Substitutions in a minibinder against the ribonuclease VapC

Target, bacterial ribonuclease VapC: MLVEAFRADAPRHAHCRRWLDDAFDSRAPFAVSRLVLSAVVRITTSTRFYQSPSSLDEAFGFCADILAQHNCRLVEPGDGHWRIFERLCLETQTRGPMVTDAWFAALAIEWDCEWITLDRDFARFPGLRWRAP

Starting minibinder: RPVLIEADPLANYLDEVYEYAQSDDPDVRRRGREALRLARAAMSSEAGMEALREFLEENYDEMNDDEKMLAERALRYLQ

Structure prediction before any mutation:
Amino acid sequence: MLVEAFRADAPRHAHCRRWLDDAFDSRAPFAVSRLVLSAVVRITTSTRFYQSPSSLDEAFGFCADILAQHNCRLVEPGDGHWRIFERLCLETQTRGPMVTDAWFAALAIEWDCEWITLDRDFARFPGLRWRAP
Amino acid sequence: RPVLIEADPLANYLDEVYEYAQSDDPDVRRRGREALRLARAAMSSEAGMEALREFLEENYDEMNDDEKMLAERALRYLQ
């Protein structure tokens, strides 16, 4: 979602950018984790993902714009996160590369957030509220 | 009721298919190399997304169980 909002060449850029701008202008808070922001930097600056990757200045500039929004809230794992994460993995038999998805689902559940994703696979996690942008 | 925002779901697929492109199994390696090329194109174009979807659908029956699991997840994103 955030990578698509940042990269003008992403197929869903116009939609994701508009959604993000609307979130910035909303009275309602929106949340990010530092791990998500670090993933944006990692993905957008990498030749693994892009033939013409973003510069570090561009990627960190985008993250700074998000963090500067008056309604931006940082969320991090609290005391309950590990137990929720473990429960999700065991109940859904989530393993290997999918474990990162359970980590973020647990973060959203712990803080009672709605998870915003283009990935319909998140429907597998009980107790997760999610929707597409 | 705050929203929490994801980075990019296709990146996980691309990371995993990068490993398949290095496989010792020549059929897995061949499929992995083509999937990697198409996944990179999918990051930057709708034509790339369509090409990746078609490749995954056409080659699904030949994939091993791990390849199939990863392809199914990517196809849910690409739809």

All structures here were modelled, so every effect on binding is a prediction rather than a measurement.

1. The candidate with p.Pro2Met and p.Asp8Ser scored above the starting design. In the binder's opening loop, Met2 kept proline's contacts with target Pro29, Cys113 and Glu114, and also reached Phe30, Ala31 and Arg73. In the loop after the binder's strand, Ser8 replaced a like-charge encounter with target Glu4 by a hydrogen bond. Broader packing, relief of repulsion or both could explain the gain. This candidate became the reference, the running best on which further substitutions were made.

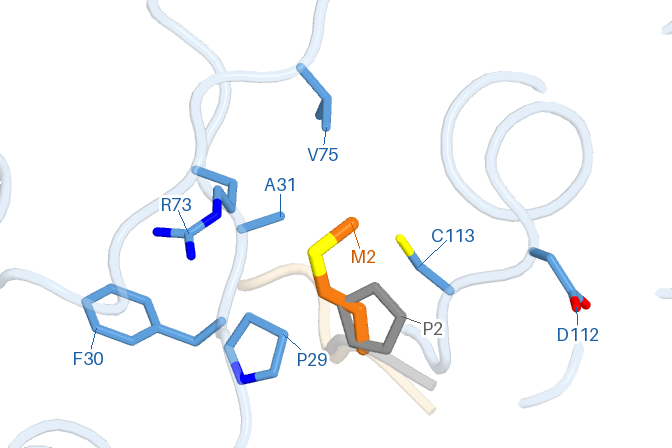
Binder p.Pro2Met, with the old side chain gray, the new one orange, and target residues including Pro29, Phe30 and Arg73 blue. In every panel, a dashed line is a polar contact in that particular model; a bond that most other predictions lack is treated as absent in the text.

2. Combining p.Leu4Ile with p.Tyr77Asp was predicted to weaken binding. On the strand, Ile4 kept most of leucine's hydrophobic partners but lost target Val32. In helix 4, Asp77 formed a salt bridge with target Arg12 but gave up tyrosine's packing against Arg12 and Leu118. Binder Met43 also lost target Phe49. The lost packing may have outweighed the new charge pair, and neither substitution was kept.

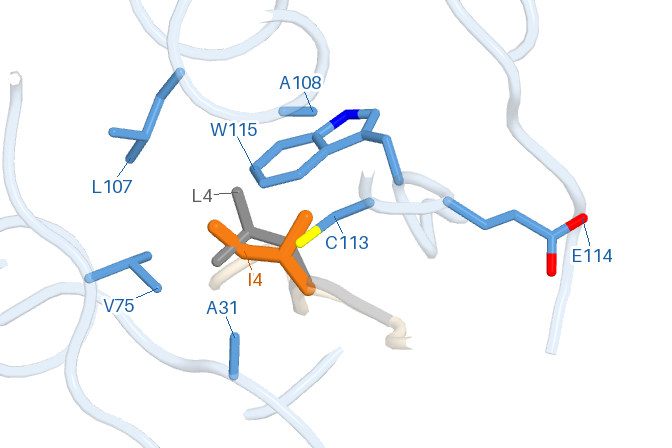
Binder p.Leu4Ile among target Val75, Leu107, Ala108 and Trp115.

3. With p.Ala7Val and p.Glu46Ile, the candidate scored level with the reference. Loop residue Val7 preserved the backbone hydrogen bonds to target Met1, Leu2 and Val3 and added contact with Ala39 and Val40. In helix 3, Ile46 lay against target Pro11 as glutamate had. The added nonpolar surface brought no evident benefit, and the reference stood.

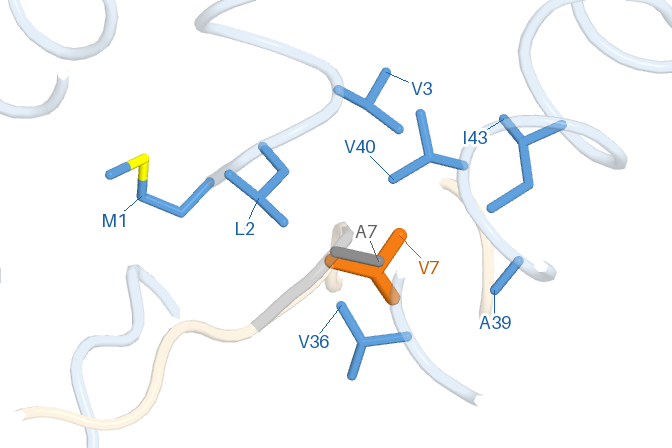
Binder p.Ala7Val near target Val3, Ala39 and Val40.

4. On its own, p.Glu16Gln left the prediction essentially unchanged. Both side chains rested against target Pro97 from helix 1. Glutamate had no salt bridge to the target here, which may be why its charge was dispensable. Glu16 stayed.

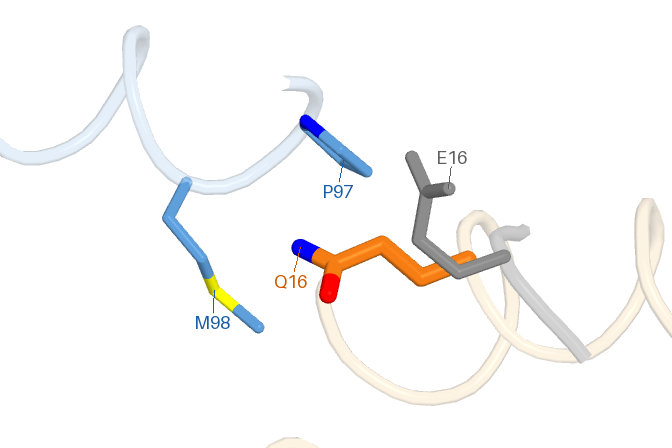
Binder p.Glu16Gln beside target Pro97 and Met98.

5. The substitution p.Ala7Glu was expected neither to help nor to hurt, and was not adopted. Glu7 touched target Ala39 and retained the backbone bonds to Met1, Leu2 and Val3. Together with the valine result, this suggested that the position worked mainly through its backbone.

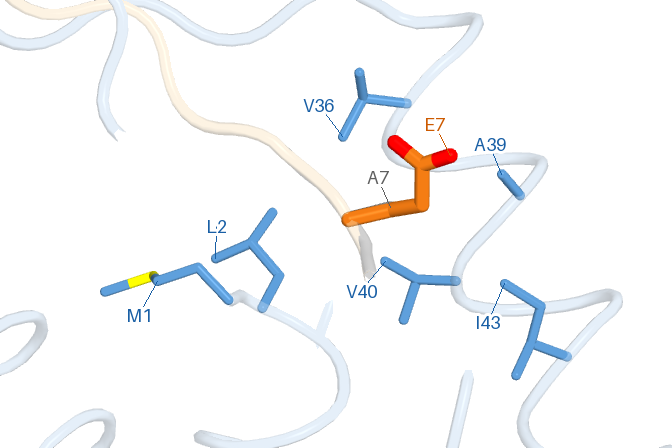
Binder p.Ala7Glu near target Val36, Ala39 and Val40.

6. The pair p.Leu14Val and p.Arg40Trp came out behind in the prediction and was dropped. Val14 in helix 1 still met target Arg48 and Phe49. In helix 2, Arg40 had lain against target Arg48 and hydrogen-bonded to the backbone of Thr47 and Arg48, whereas Trp40 only contacted Phe49. Binder Ser44 and Leu70 also lost target Asp9 and Met98, respectively. A rigid indole is a poor stand-in for arginine's flexible hydrogen-bond donors, a plausible cause, though the valine may have contributed.

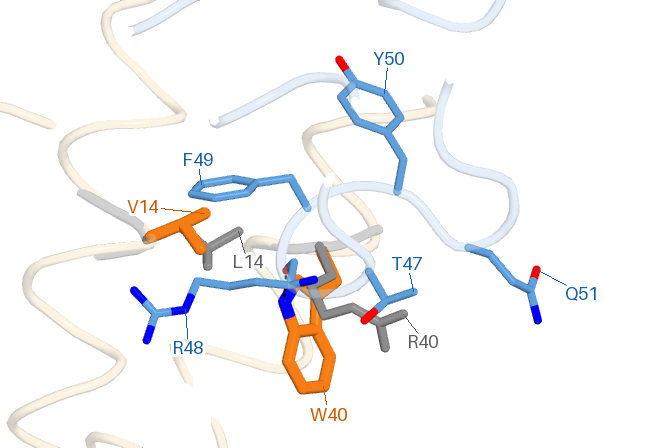
Binder p.Arg40Trp and p.Leu14Val with target Thr47, Arg48 and Phe49.

7. At the start of helix 1, p.Pro9Ala was predicted to strengthen binding. Proline had touched target Leu118 and Asp119, while alanine touched only Asp119, so the contacts did not explain the gain. Removing the ring may have eased a backbone constraint. Ala9 entered the reference.

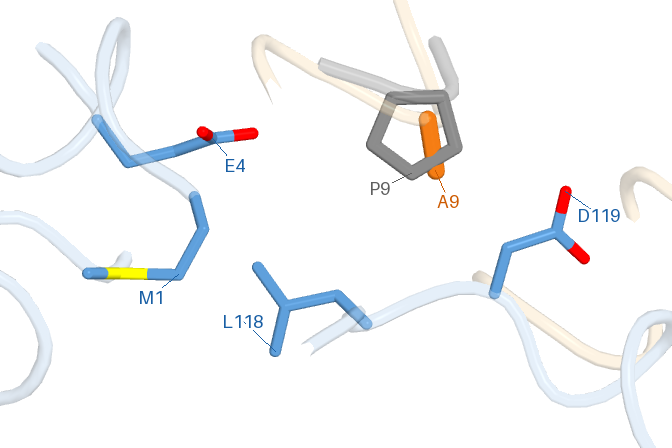
Binder p.Pro9Ala beside target Leu118 and Asp119.

8. The candidate with p.Asp15Met and p.Met43Trp scored far below the reference. In helix 1, Met15 kept contact with target Phe49 but forfeited aspartate's salt bridges to Arg42 and Arg48. In helix 2, Trp43 met target Val3 instead of Phe49 and Tyr50. Binder Ala11, Leu14 and Ser44 also lost target Phe49, Arg48 and Asp9, respectively. Lost charge pairing, excess bulk or both probably unsettled this patch, and the pair was discarded.

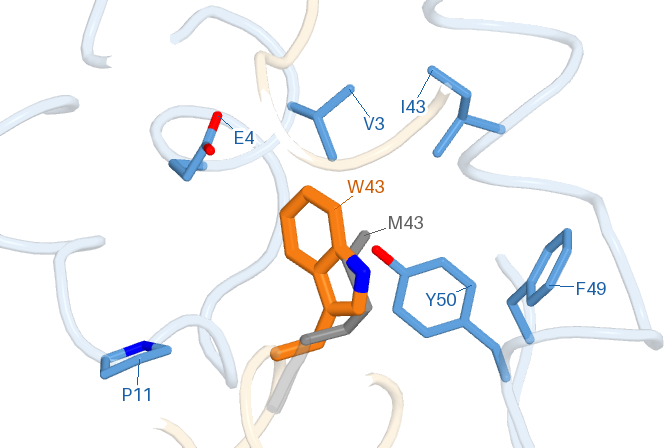
Binder p.Met43Trp with target Val3, Phe49 and Tyr50.

9. Taken alone, p.Met43Phe was expected to hurt. Phenylalanine met target Phe49 and Tyr50 just as methionine had, so the contacts offered no explanation. A flexible chain may fit against these aromatics better than a rigid ring. Met43 was retained.

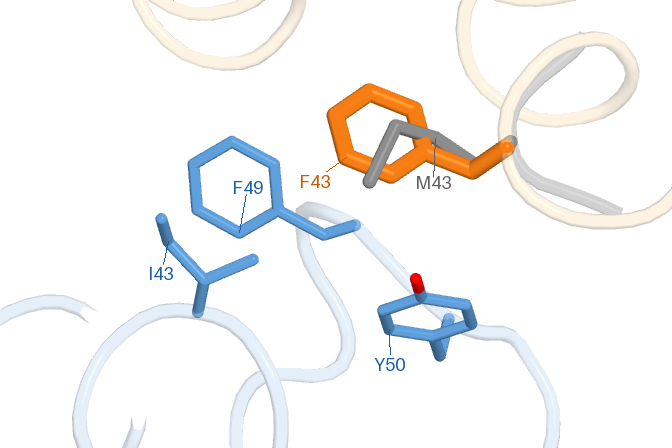
Binder p.Met43Phe beside target Ile43, Phe49 and Tyr50.

10. In helix 2, p.Ser44Thr made no appreciable difference to the prediction. Threonine kept serine's contact with target Asp9 and also reached Tyr50, but its extra methyl group apparently added little. The reference kept Ser44.

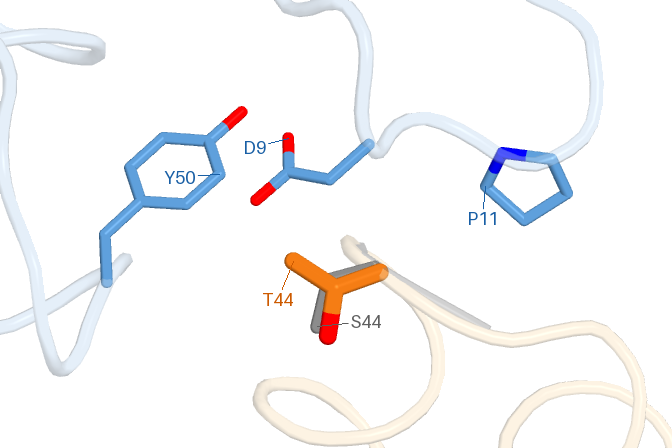
Binder p.Ser44Thr near target Asp9, Pro11 and Tyr50.

11. Together, p.Leu36Phe and p.Ala74Leu came out far ahead in the prediction. Leu36 in helix 2 had made no lasting target contact, whereas Phe36 lay against target Arg48, and aromatic rings often pair well with arginine. Position 74 in helix 4 had no stable target contact before or after, so any effect there was probably indirect. Elsewhere, binder Ala9 gained target Leu118 and binder Tyr13 gained packing and a hydrogen bond with target Asp119, while binder Arg73 lost its salt bridge to that aspartate. Both substitutions joined the reference, their separate contributions unknown.

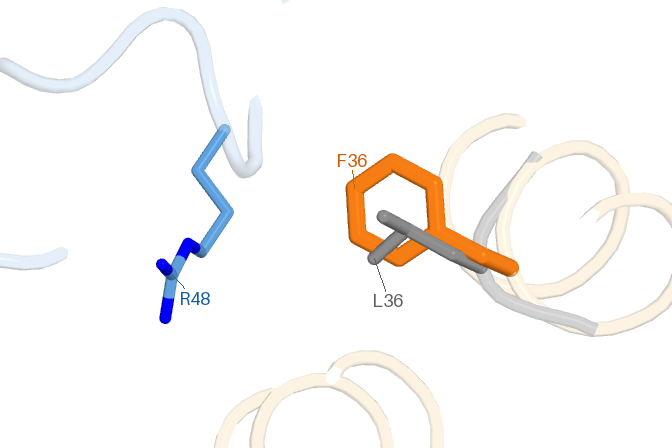
Binder p.Leu36Phe beside target Arg48.

12. Pairing p.Tyr13Met with p.Ser44Thr gave a predicted tie, leaving the reference unchanged. Met13 in helix 1 still touched target Asp119 but lost the hydrogen bond, and Thr44 kept serine's partners, by now target Asp9 and Tyr50. Binder Arg73 regained its salt bridge to target Asp119, and binder Arg40 bonded to the backbone of target Tyr50, which may have compensated.

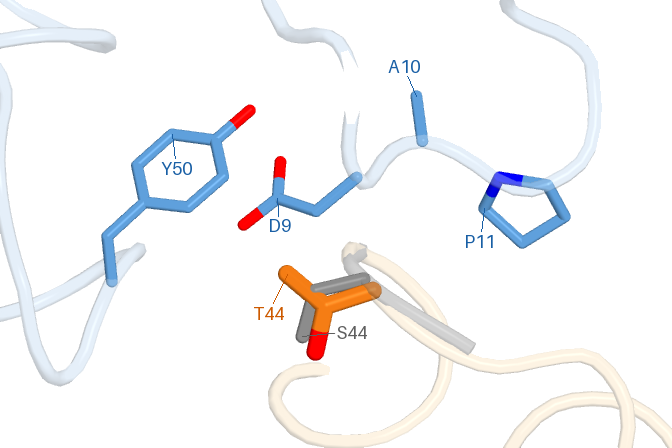
Binder p.Ser44Thr with target Asp9, Ala10, Pro11 and Tyr50.

13. The reversions p.Met2Pro and p.Ser8Asp scored below the reference. Pro2 lost target Pro29, Phe30, Ala31 and Arg73, and Asp8 again put a negative charge beside target Glu4. Among other shifts, binder Ala9 lost target Leu118 and binder Arg76 came close to the like-charged target Arg124. This agreed with the first candidate, again without separating the two positions. Met2 and Ser8 stayed.

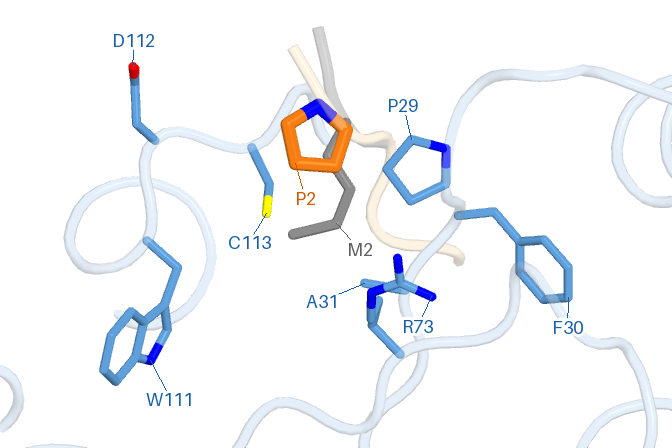
Binder p.Met2Pro near target Pro29, Phe30, Arg73 and Cys113.

14. A candidate combining p.Ala7Glu and p.Ser44Thr scored about the same as the reference and was set aside. Glu7 again reached target Ala39, while Thr44 kept serine's contacts. Binder Glu6 drew near the similarly charged target Asp119, and binder Tyr77 lost a backbone hydrogen bond with target Arg12. Substitutions that had been neutral separately remained so together.

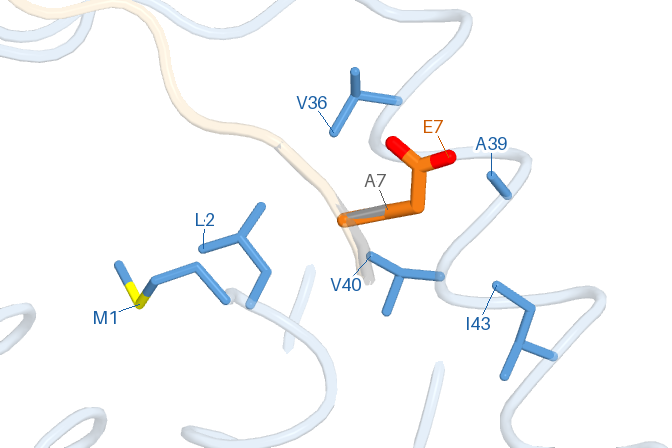
Binder p.Ala7Glu with target Met1, Leu2 and Ala39.

15. With p.Arg1Gly and p.Glu46Ala, predicted binding held steady. The binder's terminal arginine had only grazed target Arg129, and glycine made no lasting contact. Ala46 reduced glutamate's packing against target Pro11 to a light touch. Neither original side chain seemed important, and the reference stood.

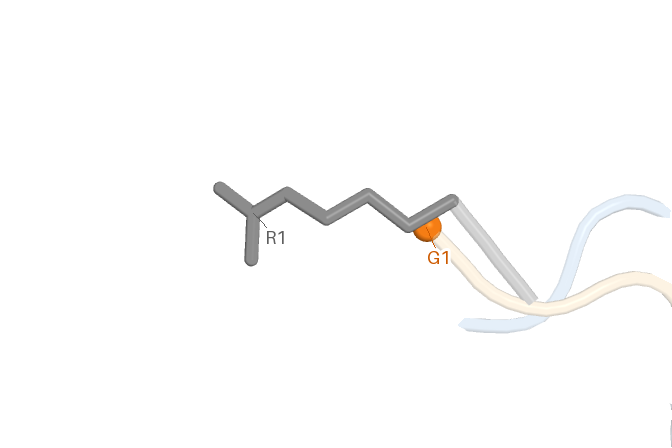
Binder p.Arg1Gly, with no target residue near enough to be drawn.

16. The substitutions p.Val3Ala and p.Glu6Phe were predicted to weaken binding and were not kept. On the strand, Ala3 retained target Ile116 but exchanged Phe30 for Trp19. Just beyond it, Phe6 gained target Phe104 and a backbone bond to Met1 but lost glutamate's hydrogen bond to Thr117. Binder Arg1 gained target Glu114, while binder Ala9 lost target Leu118. Thinner strand packing or the missing polar bond could have been responsible.

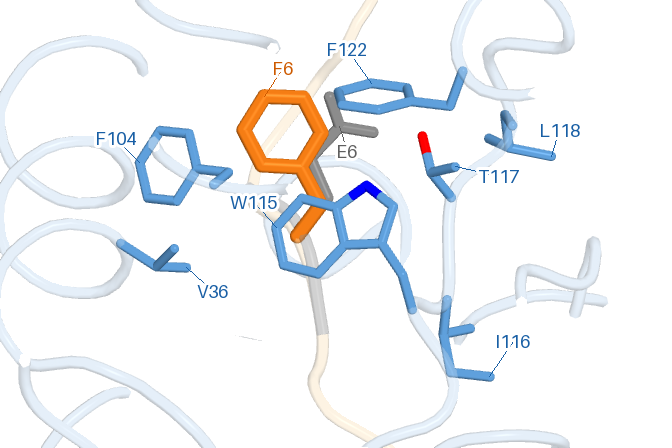
Binder p.Glu6Phe among target Phe104, Trp115 and Thr117.

17. The prediction for p.Ala42Gly with p.Glu46Ala was on a par with the reference. Position 42 in helix 2 only brushed target Pro11 before and after, and Ala46 again loosened contact with that proline. This edge of the interface appeared tolerant, and neither substitution was carried forward.

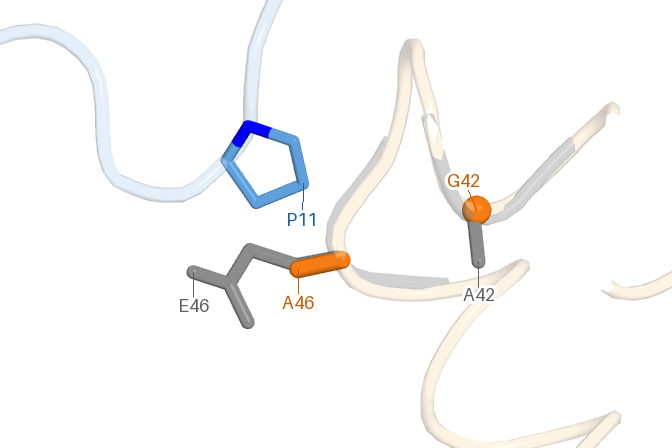
Binder p.Glu46Ala and p.Ala42Gly beside target Pro11.

The best design overall was candidate 11, which carried p.Pro2Met, p.Asp8Ser, p.Pro9Ala, p.Leu36Phe and p.Ala74Leu. It scored far above the start, and its interface was modelled with confidence.

Final sequence: RMVLIEASALANYLDEVYEYAQSDDPDVRRRGREAFRLARAAMSSEAGMEALREFLEENYDEMNDDEKMLAERLLRYLQ

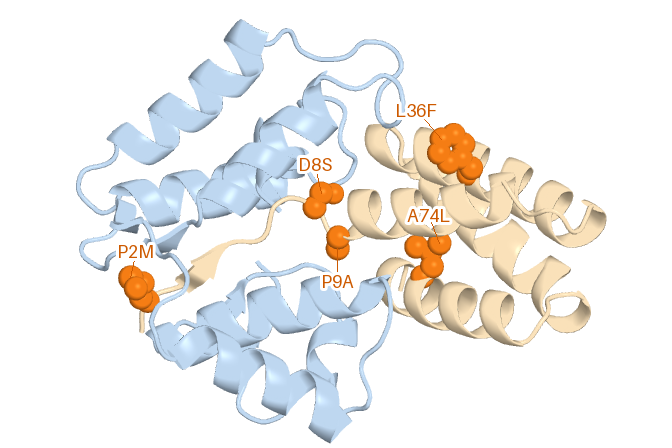
The whole final complex, with the target pale blue, the binder pale orange and side chains that differ from the start as orange spheres.

The predictions favored a binder whose residues 2 to 7 ran along the target through backbone hydrogen bonds, with nonpolar Met2, Val3, Leu4 and Ile5 covering hydrophobic surface. Next came Glu6 bonding to target Thr117, an uncharged Ser8 beside target Glu4, and alanine rather than proline at position 9. Around target Arg42 and Thr47 to Tyr50, the favored binder offered an acidic Asp15, an aromatic Phe36, a hydrogen-bonding Arg40 and a flexible Met43. In helix 4 it carried Leu74, paired Arg73 and Arg76 with target Asp121, and set Tyr77 against target Arg12 and Leu118. Of these preferences, only those at positions 9 and 43 were isolated by single substitutions; the rest came from pairs or from modelled contacts alone.

Binder positions 1, 7, 13, 16, 42, 44 and 46 tolerated the replacements tried without predicted gain. The predictions argued against an aromatic ring at 43 and, on paired evidence, against proline at 2, acids at 8 or 77, shortened or rebranched side chains at 3, 4 and 14, and hydrophobic replacements for the polar groups at 6, 15 and 40.